Engineer: The target is an NADPH-dependent FMN reductase-like domain-containing protein from the Terrabacteria group.

Target sequence: MKFVAIAGTNKIGSTNRMLIEFIRSRYSYKADIEVLDISGLPVYSKVPEPEVPQCVLDLAQAISSSDGVIISTPEYDHSVPAVLMNALEWLSYGIHPFYNKPVLIVGASFGTLGTSRAQLHLRRMLDAPELHAFVLPSSEFLVDHSLQAFDDNGQLKDGKLTAKLDSMVDSFIELASAAGSVSPRQYEQEDMKRYAYVSSPDSPVYDEWRSARGSSAEDAA

Starting minibinder sequence: GDGDSDEDKERRRLRVQIFTLVYARHIERMLFRFWARPDVDAAKFQRVRARAQAILREGVRELLDANPPNLEEMKPILLKYVARINELVAEN

A model of the two together, with the target as the first chain:
């Protein structure tokens, strides 16, 4: 089982990167976890498909080929950081690697809230039709006072918090395994192309598809 | 209730949520394929969607009744209802 992990920041030494590395190390016997870098992405702009930057395509391919994605987000001004929003905008335009992709959201903040508001915002973004991810339900993992949360070896100090994370990762593995059993990976790429075609506001069939589902364009907001 | 720990109740609830989420996404996938067929109009699409939702509710009920202790025991229930959705689409 292979996961990819994203720290929602470009800062080396971020406690969200420390959390991702702790997860990668602690659960290495359960999953192979590759850390992805979003810091090099250009600022999103709507371009014709041939002009999509190669670094965006490489990121999309890494996500598409994975069994699931782990995202650790800081909280800047009560919300998801701009660098993470930028990555998600690229990955929601003409390419849809998050379509039905299992996602685990975690976060670390210096203060008392552990990125709780950013995680709610990120969950809503990932649920939008343009991304359409499988976010692990009923899950919230908050590392507060994150400058003091890790020991000198990069391990979480709080045993209760670590036990909670163990349970959440086990549930995430269950989600990823169930999703893979339902739809073998060889069929997902074709389904992603079909979903991209019908779910695009520019598609000639968009209004028909939305009407037939009983969904509205407002669900995307 | 009273004999179950809070942890046991939470695990059971999470498994129902996981089953429901995975299964609902499979229904959506099959409905995309169904919509692409030239013989399918909006009325037929809505009837098939309604039947798929009924099958989902049956699957959730069976999962609750079985209360599987792990993923290996959850998978046969999941795959049974996946097969029923595949048959529904194929028969229409």
């Amino acid at each position: 089982m292979k996961f990819v992990a994203i720290a929602g920041t470009n800062k080396i030494g971020s406690t969200n990167r420390m959390l991702i590395e702790f997860i990668r190390s602690r659960y290495s016997y359960k999953a192979d976890i590759e850390v992805l870098d979003i810091s090099g992405l250009p600022v999103y702009s709507k371009v014709p498909e041939p002009e999509v930057p190669q670094c965006v395509l490489d990121l999309a391919q890494a996500i598409s080929s994975s069994d699931g994605v782990i995202i650790s987000t800081p909280e800047y001004d009560h919300s998801v950081p701009a660098v993470l929003m930028n990555a998600l905008e690229w990955l929601s335009y003409g390419i849809h690697p998050f379509y039905n992709k299992p996602v685990l959201i975690v976060g670390a903040s210096f203060g008392t809230l552990g990125t709780s508001r950013a995680q709610l915002h990120l969950r809503r973004m990932l649920d939008a039709p343009e991304l359409h991810a499988f976010v692990l339900p009923s899950s919230e993992f908050l590392v507060d006072h994150s400058l003091q949360a890790f020991d000198d070896n990069g391990q979480l100090k709080d045993g209760k918090l670590t036990a909670k994370l163990d349970s959440m990762v086990d549930s995430f593995i269950e989600l990823a395994s169930a999703a893979g059993s339902v739809s073998p990976r060889q069929y997902e790429q074709e389904d992603m192309k079909r979903y991209a075609y019908v779910s695009s506001p520019d598609s000639p069939v968009y209004d028909e598809w939305r009407s037939a589902r009983g969904s509205s364009a407002e669900d995307a907001a | 209730g009273d004999g179950d720990s809070d942890e046991d109740k939470e695990r059971r609830r999470l498994r129902v949520q996981i089953f429901t989420l995975v299964y609902a996404r499979h229904i959506e996938r099959m409905l995309f394929r169904f919509w692409a067929r030239p013989d399918v109009d909006a009325a037929k699409f809505q009837r098939v969607r309604a039947r798929a939702q009924a099958i989902l509710r049956e699957g959730v009920r069976e999962l609750l009744d079985a209360n599987p202790p792990n993923l290996e025991e959850m998978k046969p229930i999941l795959l049974k209802y996946v097969a029923r959705i595949n048959e529904l689409v194929a028969e229409n």

Analyst: All structures and binding effects here come from computation, not from measurement.

Engineer: The first mutant of the binder is p.His26Tyr + p.Trp35Glu. In helix 1, His26 rests on target Val182, and Trp35 lies against target Glu208, Trp209 and Ala212. What happens?

Analyst: Predicted binding is reduced, so the start remains the best design so far. Tyr26 only grazes target Val182 and Tyr187, and Glu35 finds no lasting partner. The binder shifts, and its Glu28 loses its bonds to target His132 and Arg213. Trading a broad ring for an acid near target Glu208 may hurt, but either change could be responsible.

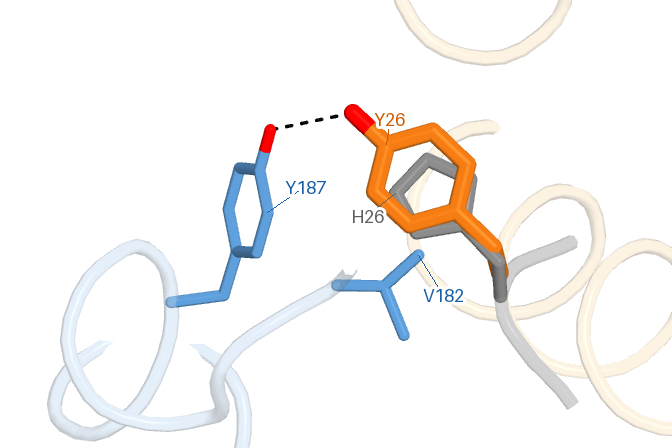
The binder's p.His26Tyr beside target Val182 and Tyr187, with the old side chain gray, the new one orange and target residues blue. Throughout, dashed lines are the polar contacts of just the one model drawn; only those that persist from model to model count as bonds in the text.

Engineer: What about p.Arg25Gln? In helix 1, Arg25 lies against target Phe134 and hydrogen-bonds to target Asn100 and the backbone of His132 and Ala133.

Analyst: That reduces predicted binding, and the binder can no longer be placed reliably. Glutamine is shorter and neutral, so it probably cannot span the hydrogen-bond acceptors that arginine reaches in these target loops.

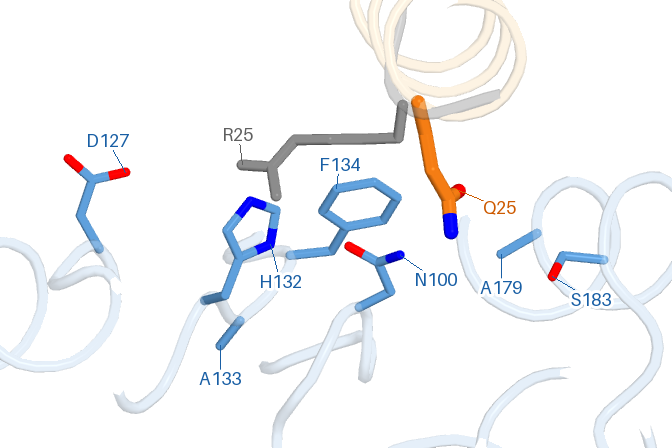
The binder's p.Arg25Gln with target residues including Asn100, His132, Ala133 and Phe134.

Engineer: Take p.Phe45Asn + p.Leu78Arg. Phe45 in helix 2 touches target Ala212, and Leu78 in helix 3 covers target Ala178 and Val182.

Analyst: The pair has reduced predicted binding and no dependable pose. Both changes put polar groups where the target offers small nonpolar side chains, a plausible mismatch, though their shares cannot be separated.

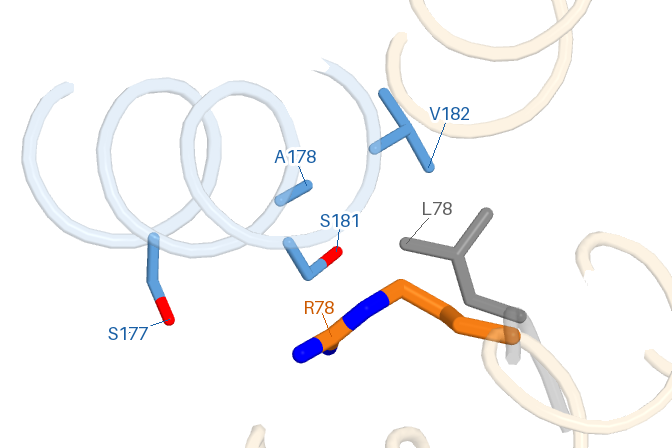
The binder's p.Leu78Arg near target Ser177, Ala178, Ser181 and Val182.

Engineer: How does p.Phe32Met fare? This helix 1 ring sits among target Tyr99, Tyr195, Val198 and Trp209.

Analyst: Predicted binding is improved, making this the best design so far. Met32 keeps target Tyr195 and Trp209 and meets Asp191 and Arg194 in place of Tyr99 and Val198. A flexible nonpolar chain may fit between these target helices more easily than a rigid ring. Elsewhere, binder Arg11 gains a hydrogen bond to target Ser171 and a salt bridge to Glu174.

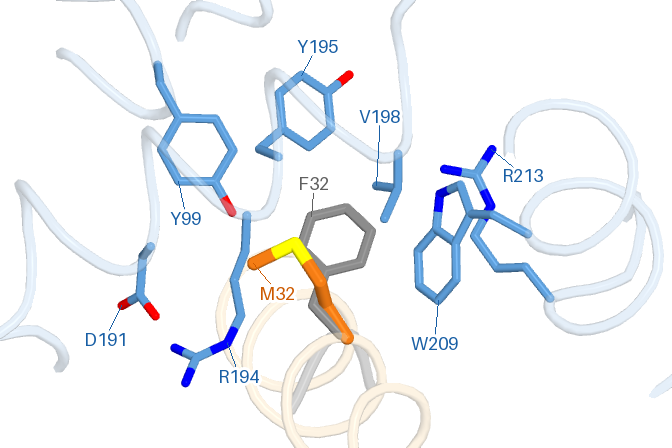
The binder's p.Phe32Met among target residues including Tyr99, Asp191, Arg194, Tyr195 and Trp209.

Engineer: Building on that, consider p.Ile18Lys + p.Leu21Tyr + p.Met32Val, all in helix 1. Ile18 touches target Leu136 and Leu175, Leu21 touches target Phe134 and Pro137, and Met32 has the contacts you just described.

Analyst: Predicted binding is greatly reduced, and the changes are dropped. No trustworthy pose emerges. Lysine would bring a charge into a hydrophobic patch, tyrosine adds bulk, and valine lacks methionine's reach. Any of these could contribute.

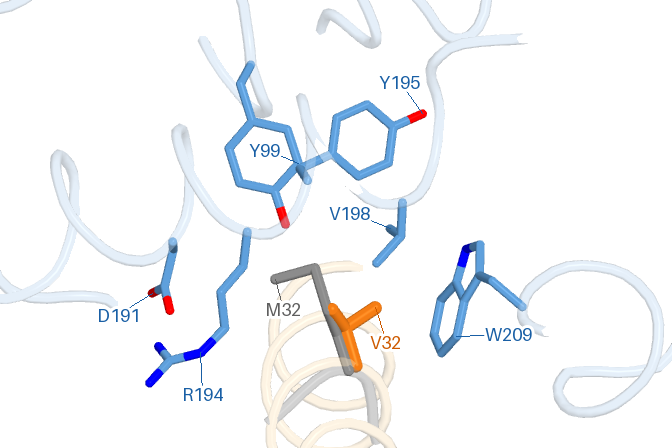
The binder's p.Met32Val, laid onto the earlier design's pose, near target Asp191, Arg194, Tyr195 and Trp209.

Engineer: And p.Gln46Phe? Gln46, in helix 2, only brushes target Ala212.

Analyst: It sharply reduces predicted binding, leaving the binder's placement uncertain. The light original contact does not explain so large an effect, though a bulky ring may lack room beside the target backbone.

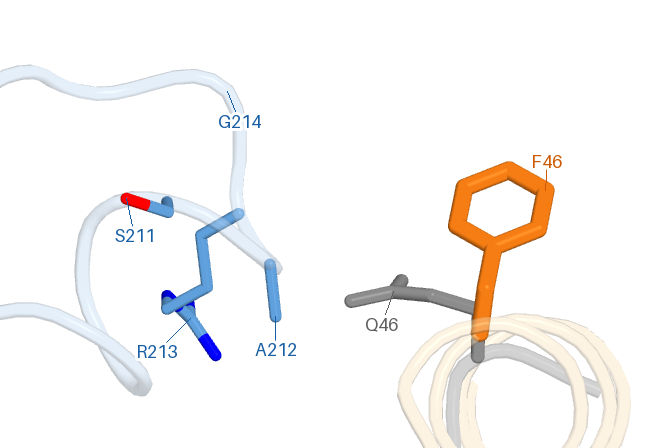
The binder's p.Gln46Phe beside target Ser211, Ala212, Arg213 and Gly214.

Engineer: Next is p.Arg25Gln + p.Met32Phe + p.Trp35Tyr. Arg25 bonds to the target loops at Asn100 and His132, Met32 lies against target Tyr195 and Trp209, and Trp35 now just skims target Glu208 and Trp209.

Analyst: Predicted binding is much reduced, with no reliable arrangement of the complex. Gln25 and Phe32 have each scored below the residue they replace in single comparisons, so both probably contribute. The effect of Tyr35 stays unknown.

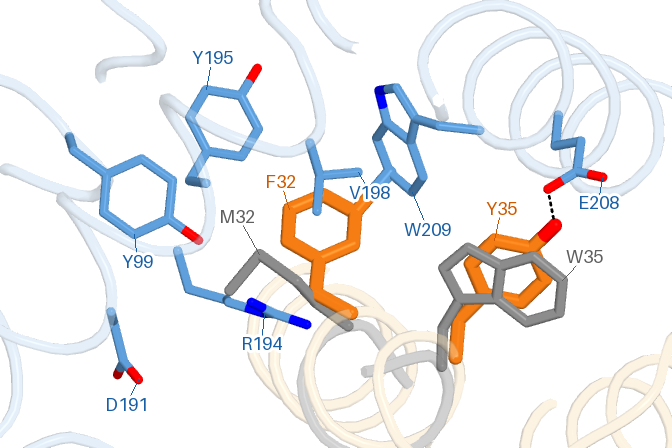
The binder's p.Met32Phe + p.Trp35Tyr with target residues including Tyr195, Val198, Glu208 and Trp209.

Engineer: What does p.Glu28Arg do? In helix 1, Glu28 hydrogen-bonds to target His132 and forms a salt bridge with target Arg213.

Analyst: The charge reversal reduces predicted binding. Arg28 instead touches and hydrogen-bonds to target Tyr195, while binder Met32 loses target Arg194. The new bond apparently does not repay the loss of an acid suited to the target's histidine and arginine.

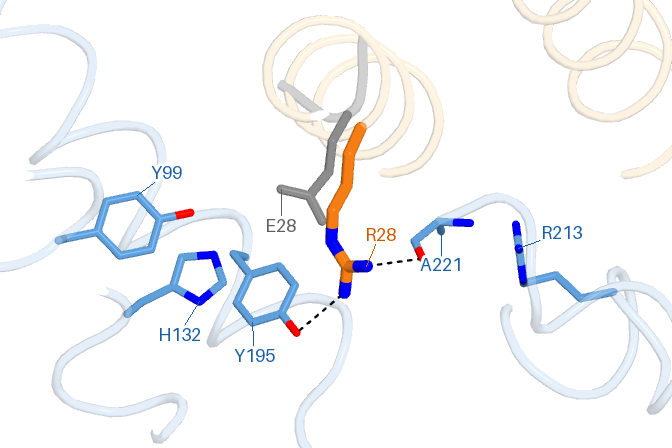
The binder's p.Glu28Arg with target residues including His132, Tyr195 and Arg213.

Engineer: Consider p.Gln46Val + p.Lys75Ser + p.Leu78Lys. Gln46 grazes target Ala212. In helix 3, Lys75 hydrogen-bonds to target Ser177, and Leu78 rests on target Ala178 and Val182.

Analyst: Together they strongly reduce predicted binding, and the pose is unresolved. This again puts a charge at binder position 78, facing a nonpolar surface. That is a reasonable suspect, but neither mutant isolates it.

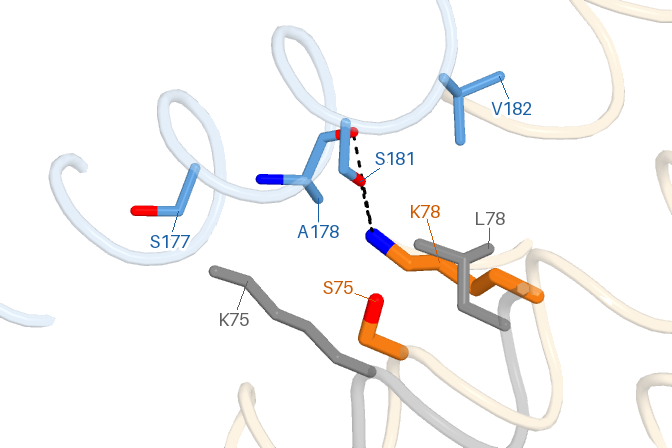
The binder's p.Lys75Ser + p.Leu78Lys near target Ser177, Ala178, Ser181 and Val182.

Engineer: How about p.Arg11Lys? Arg11, in helix 1, has that hydrogen bond to target Ser171 and salt bridge to Glu174.

Analyst: Predicted binding is greatly reduced. Lys11 makes only glancing contact with target Ser167. Farther along, binder Glu28 loses its bonds to target His132 and Arg213, although binder Arg29 gains one to target Ser183. Positive charge alone seems insufficient, perhaps because arginine's forked tip can engage the serine and glutamate together.

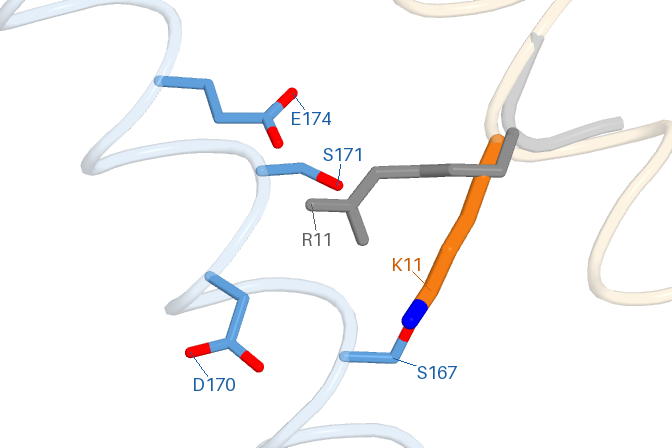
The binder's p.Arg11Lys beside target Ser167, Asp170, Ser171 and Glu174.

Engineer: The best design so far still carries only p.Phe32Met. What if it takes p.Leu14Ile + p.Ala24Ser in helix 1? Leu14 touches target Pro137 and Ser171, while Ala24 has no consistent target contact.

Analyst: Predicted binding is greatly improved, and both changes carry forward. Ile14 lightly touches target Pro137, Ser138 and Ser171, and Ser24 has no steady partner. These contacts do not explain the gain, and neither change can take the credit alone.

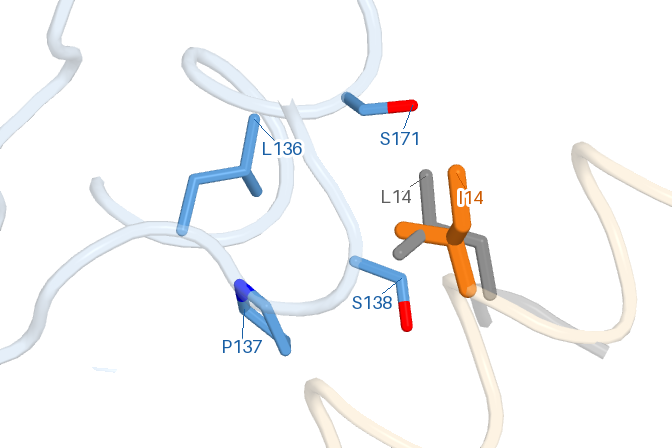
The binder's p.Leu14Ile near target Leu136, Pro137, Ser138 and Ser171.

Engineer: And p.Ile27Val? Ile27 is in helix 1, with no lasting target contact.

Analyst: This improves predicted binding and is kept. Val27 also stays clear of the target, but binder Leu21 gains contact with target Pro137. The smaller side chain might let the helix settle differently, which would be an indirect effect.

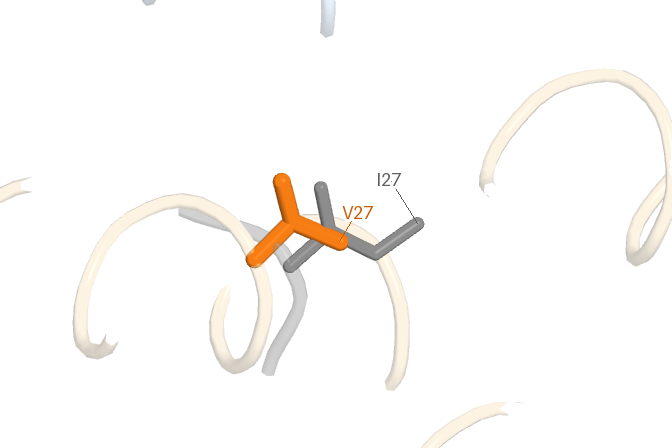
The binder's p.Ile27Val, with no target residue close enough to draw.

Engineer: Now take p.Gln53Glu + p.Leu56Phe + p.Lys75Leu. In helix 2, Gln53 has no steady target partner and Leu56 grazes target Ser216. In helix 3, Lys75 hydrogen-bonds to target Ser177.

Analyst: With improved predicted binding, this becomes the best design so far. Glu53 hydrogen-bonds to target Ser216, Phe56 rests on target Ala220, and Leu75 lies against target Ser181. Binder Val22 also gains target Phe134, while binder Arg29 loses its bond to target Ser183. Wider coverage near the target's C-terminus may help, but the gain belongs to the set.

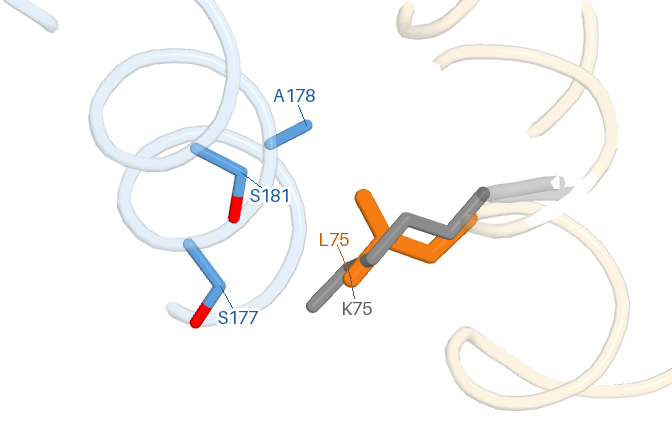
The binder's p.Lys75Leu beside target Ser177, Ala178 and Ser181.

Engineer: What comes of p.Ile14Leu + p.His26Tyr + p.Leu75Gln? Ile14 skims target Leu136 through Ser138 and Ser171, His26 touches target Val182, and Leu75 touches target Ser181.

Analyst: Predicted binding is sharply reduced, so none is kept. Leu14 sits more closely against the target and Tyr26 retains target Val182, but Gln75 hardly reaches target Ser181. Binder Trp35 loses target Trp209, and binder Arg49 loses its backbone bond to target Arg213. Closer contact at one site may come at a cost elsewhere, though no single change can be blamed.

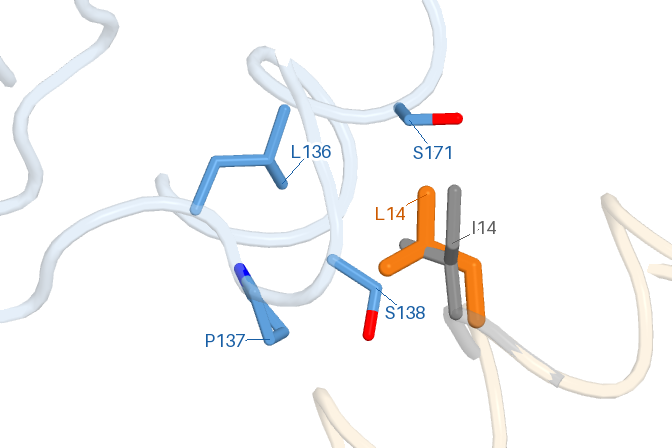
The binder's p.Ile14Leu near target Leu136, Pro137, Ser138 and Ser171.

Engineer: How does p.Arg25Gln behave in this background? Arg25 still bonds to target Asn100 and the backbone of His132 and Ala133, and lies against His132 and Phe134.

Analyst: Here predicted binding is greatly reduced. Gln25 keeps only the contact with target Phe134, and binder Leu78 loses target Ala178. This supports the inference that arginine's hydrogen bonds anchor the binder to those loops.

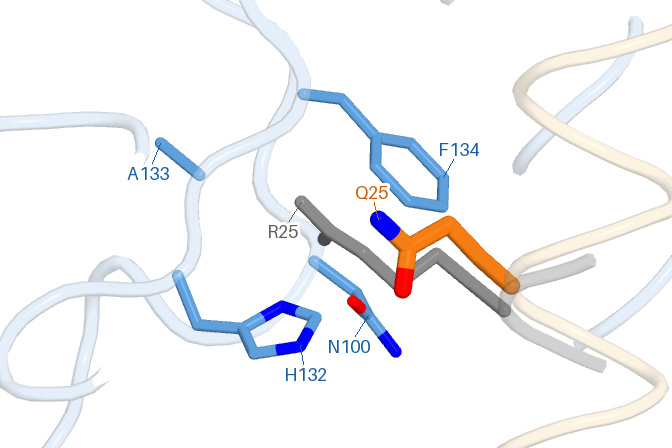
The binder's p.Arg25Gln beside target Asn100, His132, Ala133 and Phe134.

Engineer: Consider p.Arg49Tyr + p.Leu75Pro. Arg49, in helix 2, hydrogen-bonds to the backbone of target Ala212 and Arg213, and Leu75 rests on target Ser181.

Analyst: The mutant shows much reduced predicted binding. Tyr49 touches target Arg213 without those bonds, Pro75 has no stable contact, and binder Leu71 loses target Glu174. Arginine suits the carbonyls exposed at a helix end, and proline may distort binder helix 3, so both changes are plausible causes.

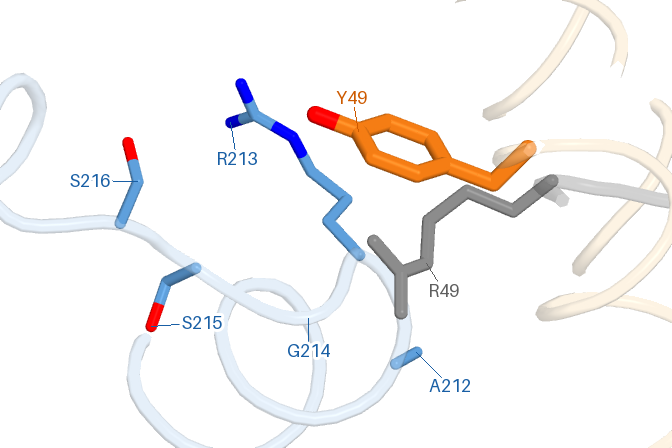
The binder's p.Arg49Tyr alongside target Ala212 through Ser216.

Engineer: What about p.Gln46Ala? Gln46 now hydrogen-bonds to the backbone of target Ala212.

Analyst: Predicted binding is essentially unchanged, and Gln46 stays. Ala46 makes no regular target contact, so that bond appears dispensable. Given the earlier phenylalanine result, this position seems to accept a small side chain more readily than a large ring.

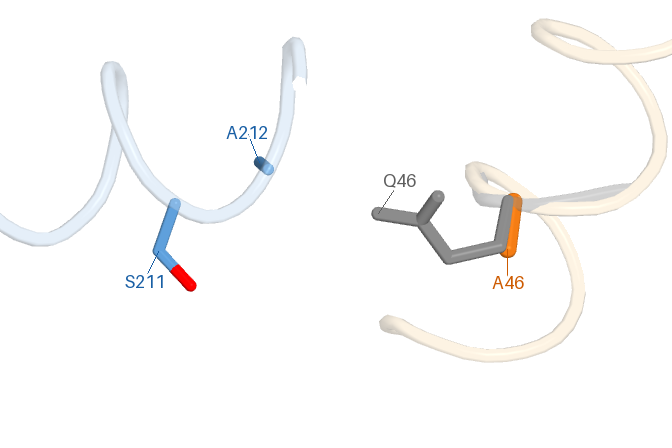
The binder's p.Gln46Ala beside target Ser211 and Ala212.

Engineer: And p.Leu21Met? Leu21, in helix 1, lies against target Phe134 and Pro137.

Analyst: That leaves predicted binding about unchanged, so Leu21 remains. Met21 keeps both contacts and reaches target Leu175. Binder Ile18 gains target Pro137, while binder Glu28 loses its salt bridge to target Arg213. Either nonpolar side chain seems to suit this patch.

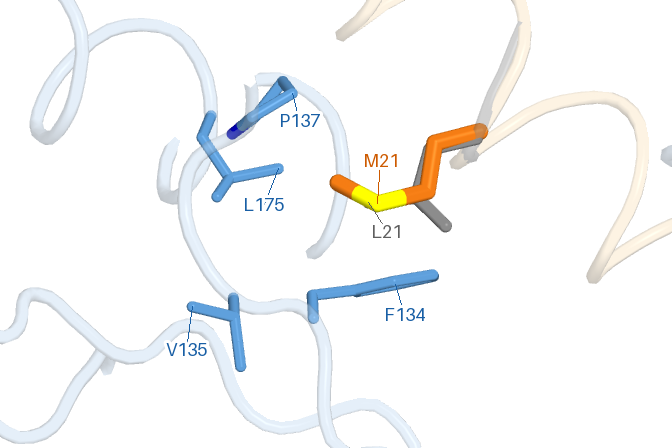
The binder's p.Leu21Met among target Phe134, Val135, Pro137 and Leu175.

Engineer: Which design is best overall?

Analyst: It carries p.Leu14Ile + p.Ala24Ser + p.Ile27Val + p.Phe32Met + p.Gln53Glu + p.Leu56Phe + p.Lys75Leu. Its predicted binding is greatly improved over the start, and its interface is modelled with confidence.

Final sequence: GDGDSDEDKERRRIRVQIFTLVYSRHVERMLMRFWARPDVDAAKFQRVRARAEAIFREGVRELLDANPPNLEEMLPILLKYVARINELVAEN

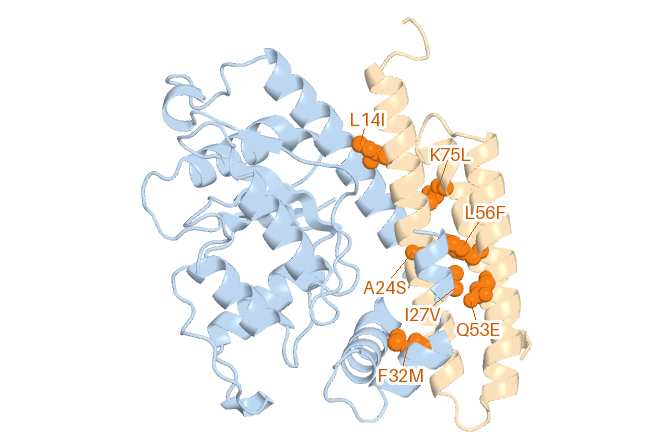
The whole final complex, with the target pale blue, the binder pale orange and side chains that differ from the start as orange spheres.

Engineer: What does this target want from a binder?

Analyst: The predictions favor a helix 1 with specific polar anchors: Arg11 for target Ser171 and Glu174, Arg25 for the target loops at Asn100 and His132, and Glu28 for target His132 and Arg213. Between them, nonpolar binder residues at 18, 21 and 22 cover the target patch around Phe134, Leu136 and Leu175. At binder position 32, methionine is preferred to phenylalanine, with Trp35 nearby against target Trp209.

On the other helices, the favored design sets Phe45 and Arg49 by target Ala212, Glu53 and Phe56 by target Ser216 and Ala220, and Leu75 and Leu78 along target Ala178 to Val182. Support for these, as for binder Ile14, Ser24 and Trp35, comes only from combined changes. Binder Val27 helps without touching the target.

The predictions argue against lysine at binder position 11, glutamine at 25, a reversed charge at 28 and a bulky ring at 46. Less directly, they disfavor charges at 18, 35 and 78, tyrosine at 26 and proline within helix 3.